The target was protein-glutamate O-methyltransferase from Bacillota.

Target sequence: MFKPKVPHPTDQEIQEICQIINETLGFNYTSRKKYLIQNRLNRHLLRLGLDNYHTYLALLRKEPQERNTLCELLTTNVTYFFREPLQFEYLAQTLLPSLSKEKKGTRKIRCWSAGSSSGEEAYSIAITCRETLGSGWDLKVLATDISSTHLTLGSEGVYPREKLESVPEKLRRKYFRPHEAMKEHYYIIPELRKDIIFRLANLLEEDSLPRRVRVDLIFCRNVFIYLSKEARTQILNHFYSRLNTGGYLFLGHSESIVSAAEPRWILLGKSVYKKR

Starting minibinder sequence: MTLVERVRELLEEQMKAVRRYARDGESLEPLKRQYRYTKREAEKLEGEDRDKHLKELNSLYESGKMLRSFYEN

The two are predicted to dock like this:
């Protein structure tokens, strides 16, 4: 009995994949990532019915959507609701009270989940804002990602029970309901879901969002680890221009801005920065 | 041209109207006008075709209005 043939990329094919990702998305992948790339892509190629990387590269050149899928496959980290919970505690206990004083006149809070994946971060932001500020506030969350598949999952707001394990029980009962057709699945209540817009956007392409879009909070967590130094600088410039005065930028726990090179950002702790 | 094909063309026009409204700062009335016309044609479809195309139309319209809510007045 023959085992299924496992696709095996040449070094040149790995270099071409890295080039496509780095040029398109600002990633910093090198041929040292060959085994990561092979491990992440082989199952996908088999799902597509492909047994070689040459054919896959032709698909990548032909289909812009597949380039986004490649990025998704090579950057997949499991995300979950309230990931890095100390940041959400800090948001609720300190930052939102401060913002609410400044914005008492309009009672509008605008948030951006940049690299929102399947939406858990965006919903966590929305829940935290709703719980802290109450119903009298006009809350909107912009959730952007390069993966249309993830954006579809996020906008549908349907999650398996396991995803809810990171959600405190009180919040689960308040914001989630059992799905009527899908066993052991839960949906986000429509009232919360309508506060979030899911939109395809590449962080390096500032014009993928209208220039007049402004926000009070940006979450861009666990994205910078994939980016070149030049892409990080470009994206930080973009974020600075989008944040309202006194706004905040949240990075992932292992990510940081070098303060000597970026005096416009003041570290507050917990990988949270204030625009100055 | 079939009714489905006509509705698909009108959805493309709706997308352009959303872009002009949300990105270029055009007033709301042209966006609403395109929405009403496209909706009227899509409602002539039957069954799943009708439901799918109306859902897509409503998503385009609401996303444009929602995105512009991020602008400072």
């Amino acid at each position: 009995m023959f085992k299924p043939k496992v696709p095996h990329p040449t070094d040149q094919e790995i270099q071409e994949i890295c080039q496509i990702i780095n040029e398109t998305l600002g990633f910093n992948y090198t041929s040292r990532k060959k085994y990561l790339i092979q491990n992440r892509l082989n199952r996908h190629l088999l799902r597509l019915g492909l047994d070689n990387y040459h054919t896959y590269l032709a698909l990548l050149r032909k289909e812009p959507q597949e380039r986004n899928t490649l990025c998704e496959l090579l950057t997949t980290n499991v995300t979950y609701f309230f990931r890095e919970p100390l940041q959400f505690e800090y948001l609720a206990q300190t930052l939102l009270p401060s913002l609410s004083k400044e914005k008492k006149g309009t009672r509008k809070i605008r948030c951006w989940s940049a690299g929102s994946s399947s939406g858990e971060e965006a919903y966590s932001i929305a829940i935290t804002c709703r719980e802290t500020l109450g119903s009298g506030w006009d809350l909107k969350v912009l959730a952007t990602d390069i993966s249309s598949t993830h954006l579809t999952l996020g906008s549908e707001g349907v999650y398996p029970r396991e995803k809810l394990e990171s959600v405190p029980e009180k919040l689960r009962r308040k914001y989630f309901r059992p799905h009527e057709a899908m066993k052991e699945h839960y949906y986000i209540i429509p009232e919360l879901r309508k506060d979030i817009i899911f939109r395809l956007a590449n962080l390096l392409e500032e014009d993928s969002l209208p220039r007049r879009v402004r926000v009070d909070l940006i979450f861009c967590r666990n994205v910078f680890i994939y980016l070149s130094k030049e892409a990080r600088t470009q994206i930080l410039n973009h974020f600075y221009s989008r944040l309202n005065t006194g706004g905040y930028l949240f990075l992932g726990h292992s990510e940081s801005i070098v303060s000597a090179a970026e005096p416009r950002w003041i570290l507050l702790g917990k990988s949270v920065y204030k625009k100055r | 041209m079939t009714l489905v094909e006509r509705v698909r063309e009108l959805l493309e026009e709706q997308m352009k109207a959303v872009r002009r409204y949300a990105r270029d700062g055009e007033s709301l009335e042209p966006l609403k006008r395109q929405y009403r016309y496209t909706k009227r044609e899509a409602e002539k479809l039957e069954g799943e075709d009708r439901d799918k195309h109306l859902k897509e139309l409503n998503s385009l319209y609401e996303s444009g209005k929602m995105l512009r809510s991020f602008y400072e007045n």

Nothing was measured: all structures and effects on binding were computational predictions.

## Mutant 1: L67I and F70W

Modelling placed L67I with F70W below the starting design, the current lead. In binder helix 3, L67 had rested against target P210 and V213, while F70 occupied a largely hydrophobic pocket including target V141, L142, I197 and V215. The mutant could not be positioned reliably, and neither substitution could be blamed alone.

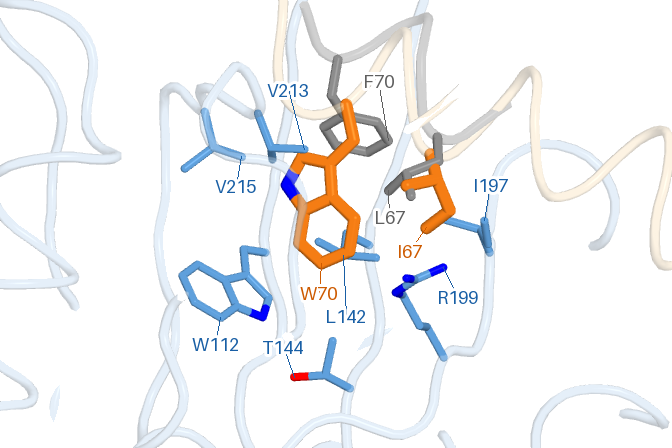
L67I and F70W overlaid on the earlier pose, with old side chains gray, new ones orange and target residues, including L142, I197 and V213, blue. Only one of the repeated predictions is pictured each time, with dashes for its possible hydrogen bonds; the discussion ignores those that don't recur across predictions.

## Mutant 2: F70I

The prediction for F70I was a probable loss of affinity relative to the current lead. No dependable complex emerged. Isoleucine is hydrophobic, but its short, branched side chain presumably could not fill the space left by the ring.

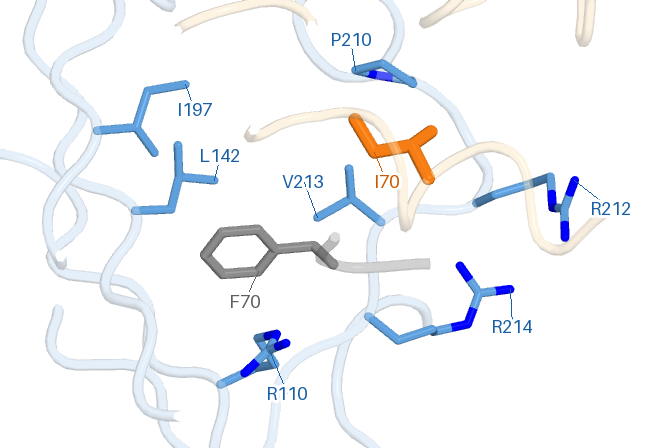
F70I overlaid on the earlier pose, near target R110, L142, I197 and V213.

## Mutant 3: S69D

Following S69D, the complex showed poorer predicted binding than the current lead. Binder S69 had made a backbone hydrogen bond to target R110. Aspartate might seem suited to that basic neighbour, but the mutant's placement was uncertain and the loss went unexplained.

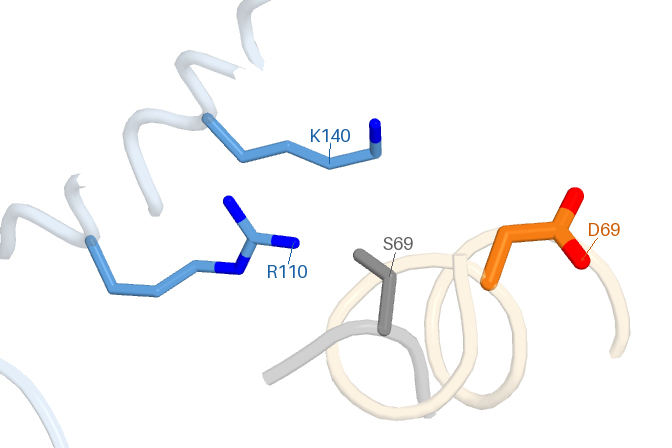
S69D beside target R110 and K140.

## Mutant 4: F70V

Set against the current lead, F70V was computed to be the inferior binder. Again, no binding geometry could be trusted. Valine is smaller than isoleucine, and its result likewise suggested that hydrophobicity alone did not satisfy the pocket.

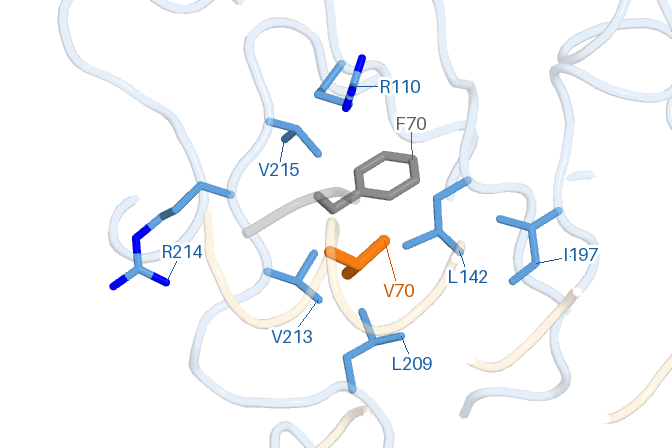
F70V overlaid on the earlier pose, among target L142, I197, V213 and V215.

## Mutant 5: S59F

With S59F, the complex was predicted to form more readily, and this mutant became the current lead. The helix 3 serine had lacked a stable partner, whereas phenylalanine met target L151 and F198, probably burying nonpolar surface. Binder K55 also gained a salt bridge to target E156, and binder R23 a hydrogen bond to the backbone of target D207.

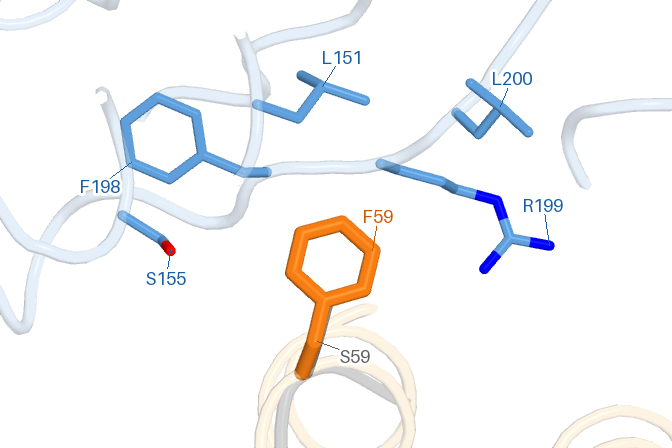
S59F near target L151, S155 and F198, with the old binder overlaid on the new pose.

## Mutant 6: F70Q

The binder bearing F70Q was predicted to engage the target far less tightly than the current lead. No reliable pose was obtained, but a flexible polar amide would plausibly be a poor replacement for a ring surrounded by aliphatic side chains.

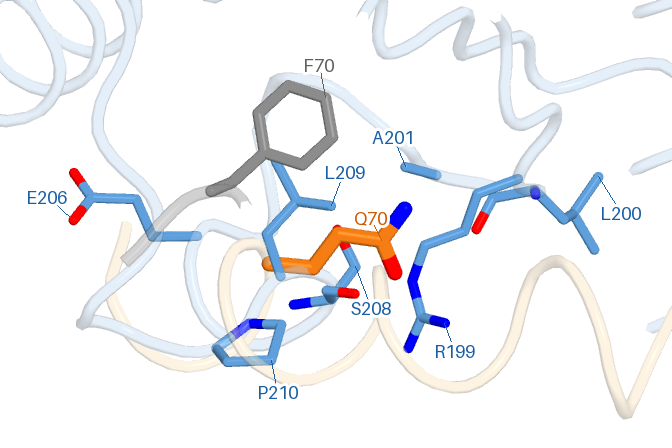
F70Q overlaid on the earlier pose, with target R199, L200, L209 and P210.

## Mutant 7: E56F

Calculation ranked E56F above the current lead, and it was carried forward. Glutamate had made no persistent contact from this helix 3 position; phenylalanine lay against target S148, and binder K55 settled against target T152 and E156. The added packing apparently outweighed the loss of backbone hydrogen bonds from binder S69 and F70 to target R110 and R214, respectively.

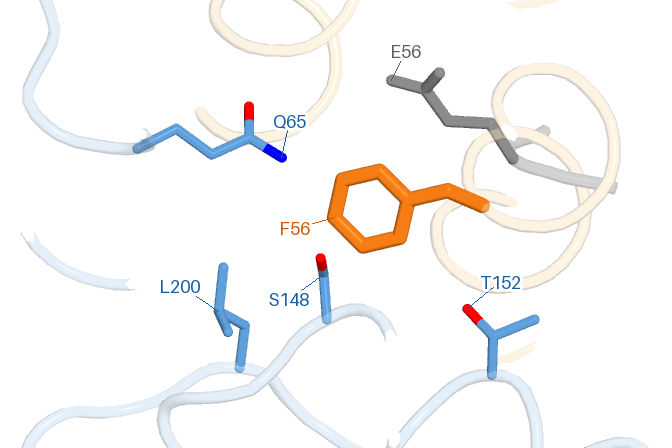
E56F with target S148, T152 and L200.

## Mutant 8: R23D and K55R

For R23D with K55R, the forecast was a large gain in affinity, and both joined the current lead. In binder helix 1, R23 by then had no steady partner; aspartate formed a salt bridge with target R199 and touched target P210. Binder R55 preserved the bridge to target E156, and binder Y71 gained a hydrogen bond to target R199. Charge complementarity at position 23 was a plausible cause, but neither substitution was tested alone.

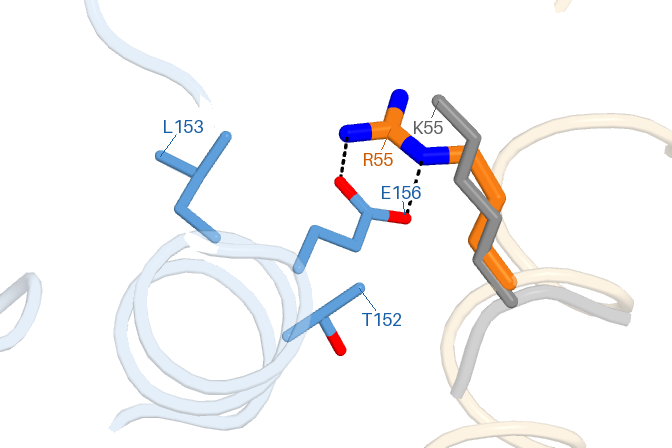
K55R beside target T152, L153 and E156.

## Mutant 9: F56S

After F56S, modelled binding was severely impaired relative to the current lead. Serine only grazed target S148, where the ring had packed, and L200. The binder shifted, and its D23 and R55 lost their salt bridges, suggesting that the ring had helped hold the wider interface in register.

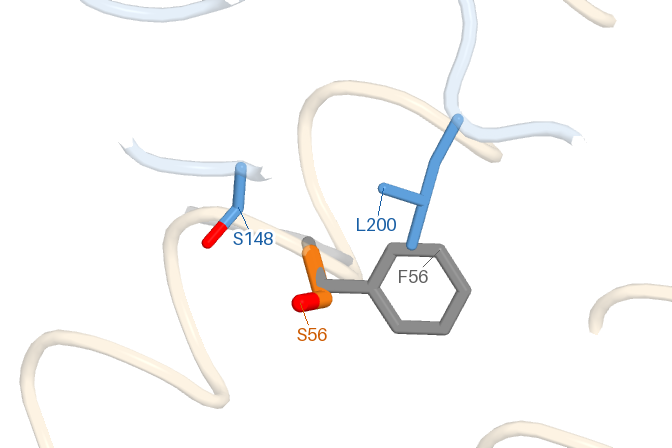
F56S near target S148 and L200, with the old binder overlaid on the new pose.

## Mutant 10: R19Q and N73R

Compared with the current lead, R19Q with N73R had inferior predicted binding. In binder helix 1, glutamine replaced a like-charge approach to target R199 with a hydrogen bond, but binder Y71 lost its own bond to that residue. At the binder's C terminus, arginine scarcely reached target K108, against which asparagine had rested. These losses may have outweighed the relief of repulsion.

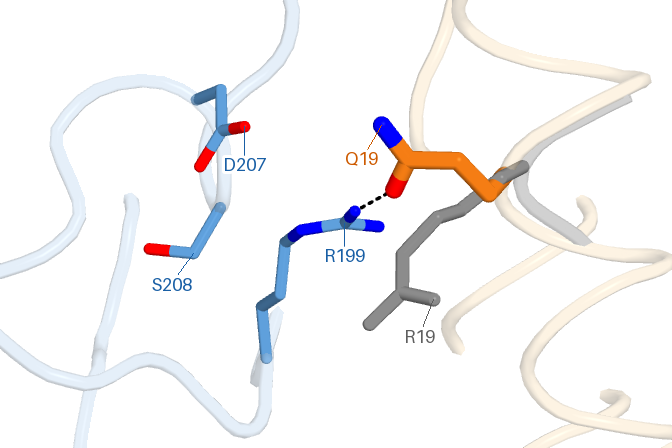
R19Q with target R199, D207 and S208.

## Mutant 11: F70N

With F70N, the complex was expected to form far less readily than with the current lead. Asparagine hydrogen-bonded to target K140 and still touched I197, but gave up the ring's contacts with target R110, V141, L142, V213 and V215. The polar bond seemed poor compensation for an underfilled pocket.

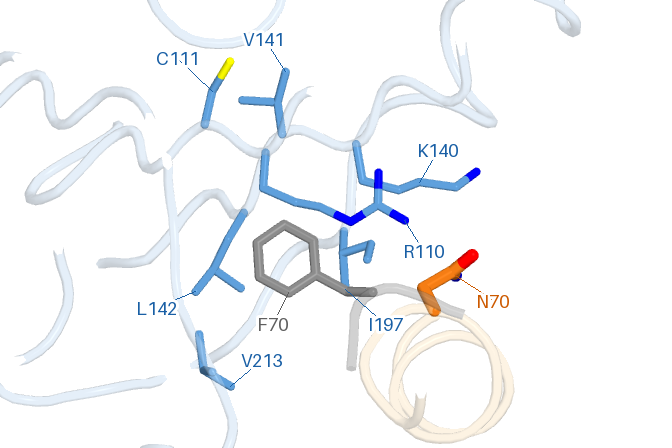
F70N among target K140, L142, I197 and V213.

## Mutant 12: S69R

The binder bearing S69R was modelled to engage about as tightly as the current lead, which was retained. Serine had only brushed the target, while arginine lay against target K140. Repulsion between the positive charges may have offset the extra packing.

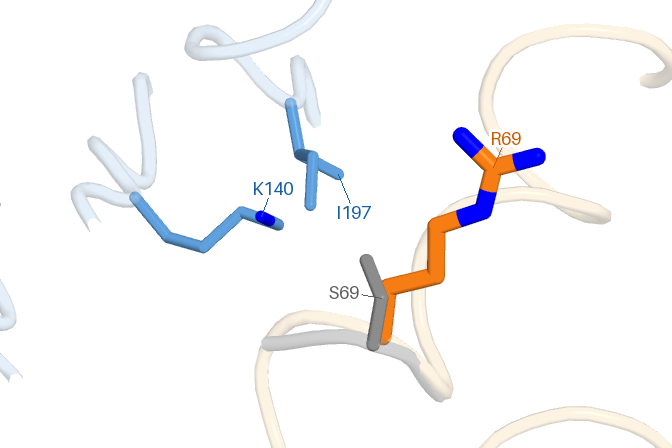
S69R beside target K140 and I197.

## Mutant 13: M66S

Modelling put M66S below the current lead. The helix 3 methionine had spanned target K194 and I197, but serine reached only I197, and binder Y71 lost its hydrogen bond to target R199. A longer nonpolar side chain probably covered this surface better.

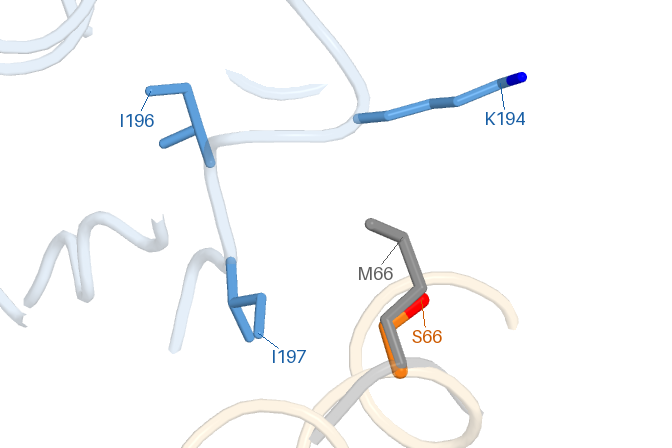
M66S with target K194, I196 and I197.

## Mutant 14: R8Y and F59E

R8Y with F59E was predicted to cost the current lead much of its affinity. In binder helix 1, position 8 lost its backbone hydrogen bond to target Q65. Glutamate at 59 lost target F198 and merely skimmed L151, T152 and S155; the binder shifted, and its D23 salt bridge broke. A charge facing nonpolar surface was a likely penalty, although the substitutions were not separated.

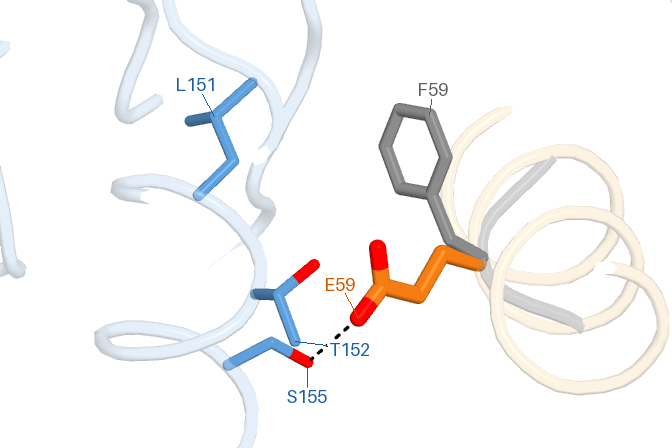
F59E near target L151, T152 and S155, with the old binder overlaid on the new pose.

## Mutant 15: F59M

Following F59M, the complex showed improved computed binding, making this mutant the current lead. Methionine retained the ring's contacts with target L151, T152, S155 and F198. Hydrogen bonds involving backbone atoms appeared from binder D23, S63 and S69 to target R212, F198 and R110, respectively. The flexible hydrophobic side chain may have let the binder seat more closely.

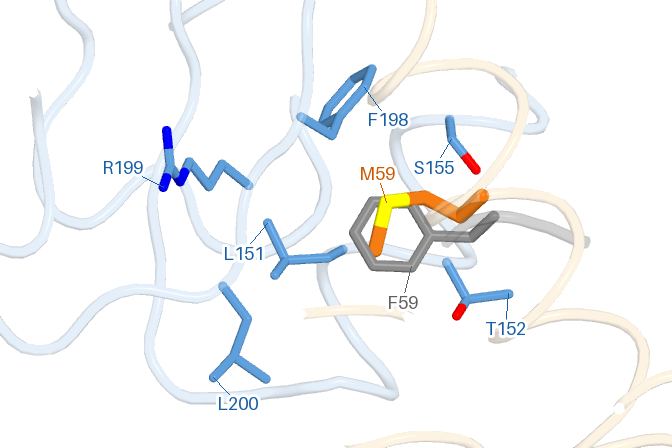
F59M among target L151, T152, S155 and F198.

## Mutant 16: D23N and F56Q

Set against the current lead, D23N with F56Q was far inferior in predicted binding. Neutral asparagine kept contact with target P210 but lost the salt bridge to target R199. Glutamine hardly met target S148, whereas phenylalanine had covered both S148 and L200. Either loss, or both, could have been responsible.

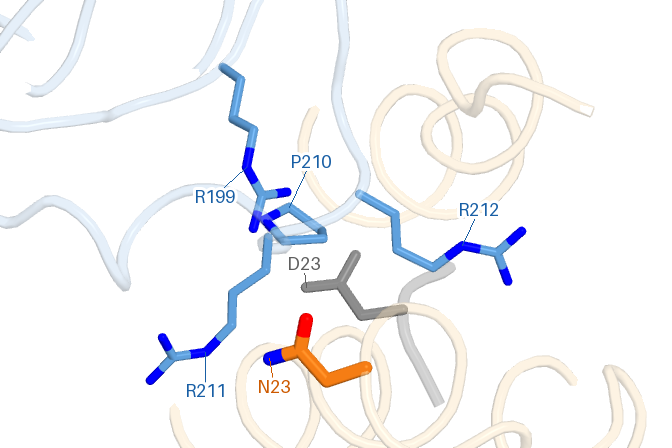
D23N beside target R199, P210 and R212.

## What the predictions favored

The best design overall was mutant 15, which differed from the start by R23D, K55R, E56F and S59M and was predicted to bind far better.

Final sequence: MTLVERVRELLEEQMKAVRRYADDGESLEPLKRQYRYTKREAEKLEGEDRDKHLRFLNMLYESGKMLRSFYEN

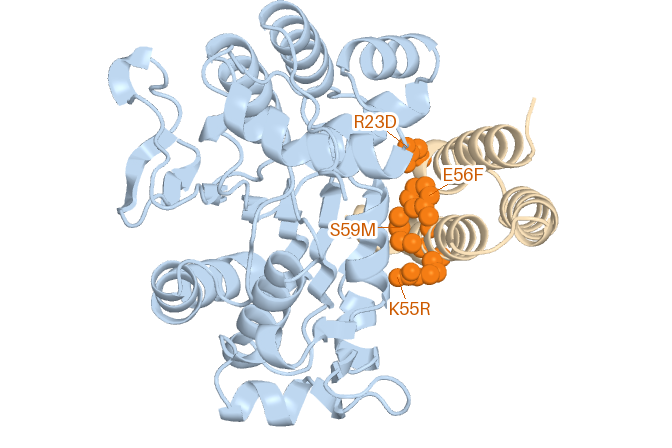
The final complex, with the target pale blue, the binder pale orange and side chains that differ from the start as orange spheres.

The predictions favored an interface carried mainly by hydrophobic side chains on binder helix 3. Phenylalanine at 70 suited the pocket around target L142, I197 and V213 better than any replacement tried. Position 56 favored phenylalanine against target S148 and L200. Position 59 favored a sizeable nonpolar residue, methionine ahead of phenylalanine, against target L151 and F198, and position 66 favored methionine over serine.

Around this core, the preferred designs paired opposite charges: binder D23 with target R199, which also hydrogen-bonded to binder Y71, and binder R55 with target E156. Binder position 69 tolerated serine or arginine. The choices to avoid were smaller aliphatic or polar residues at 70, small or polar residues at 56, 59 and 66, and aspartate at 69.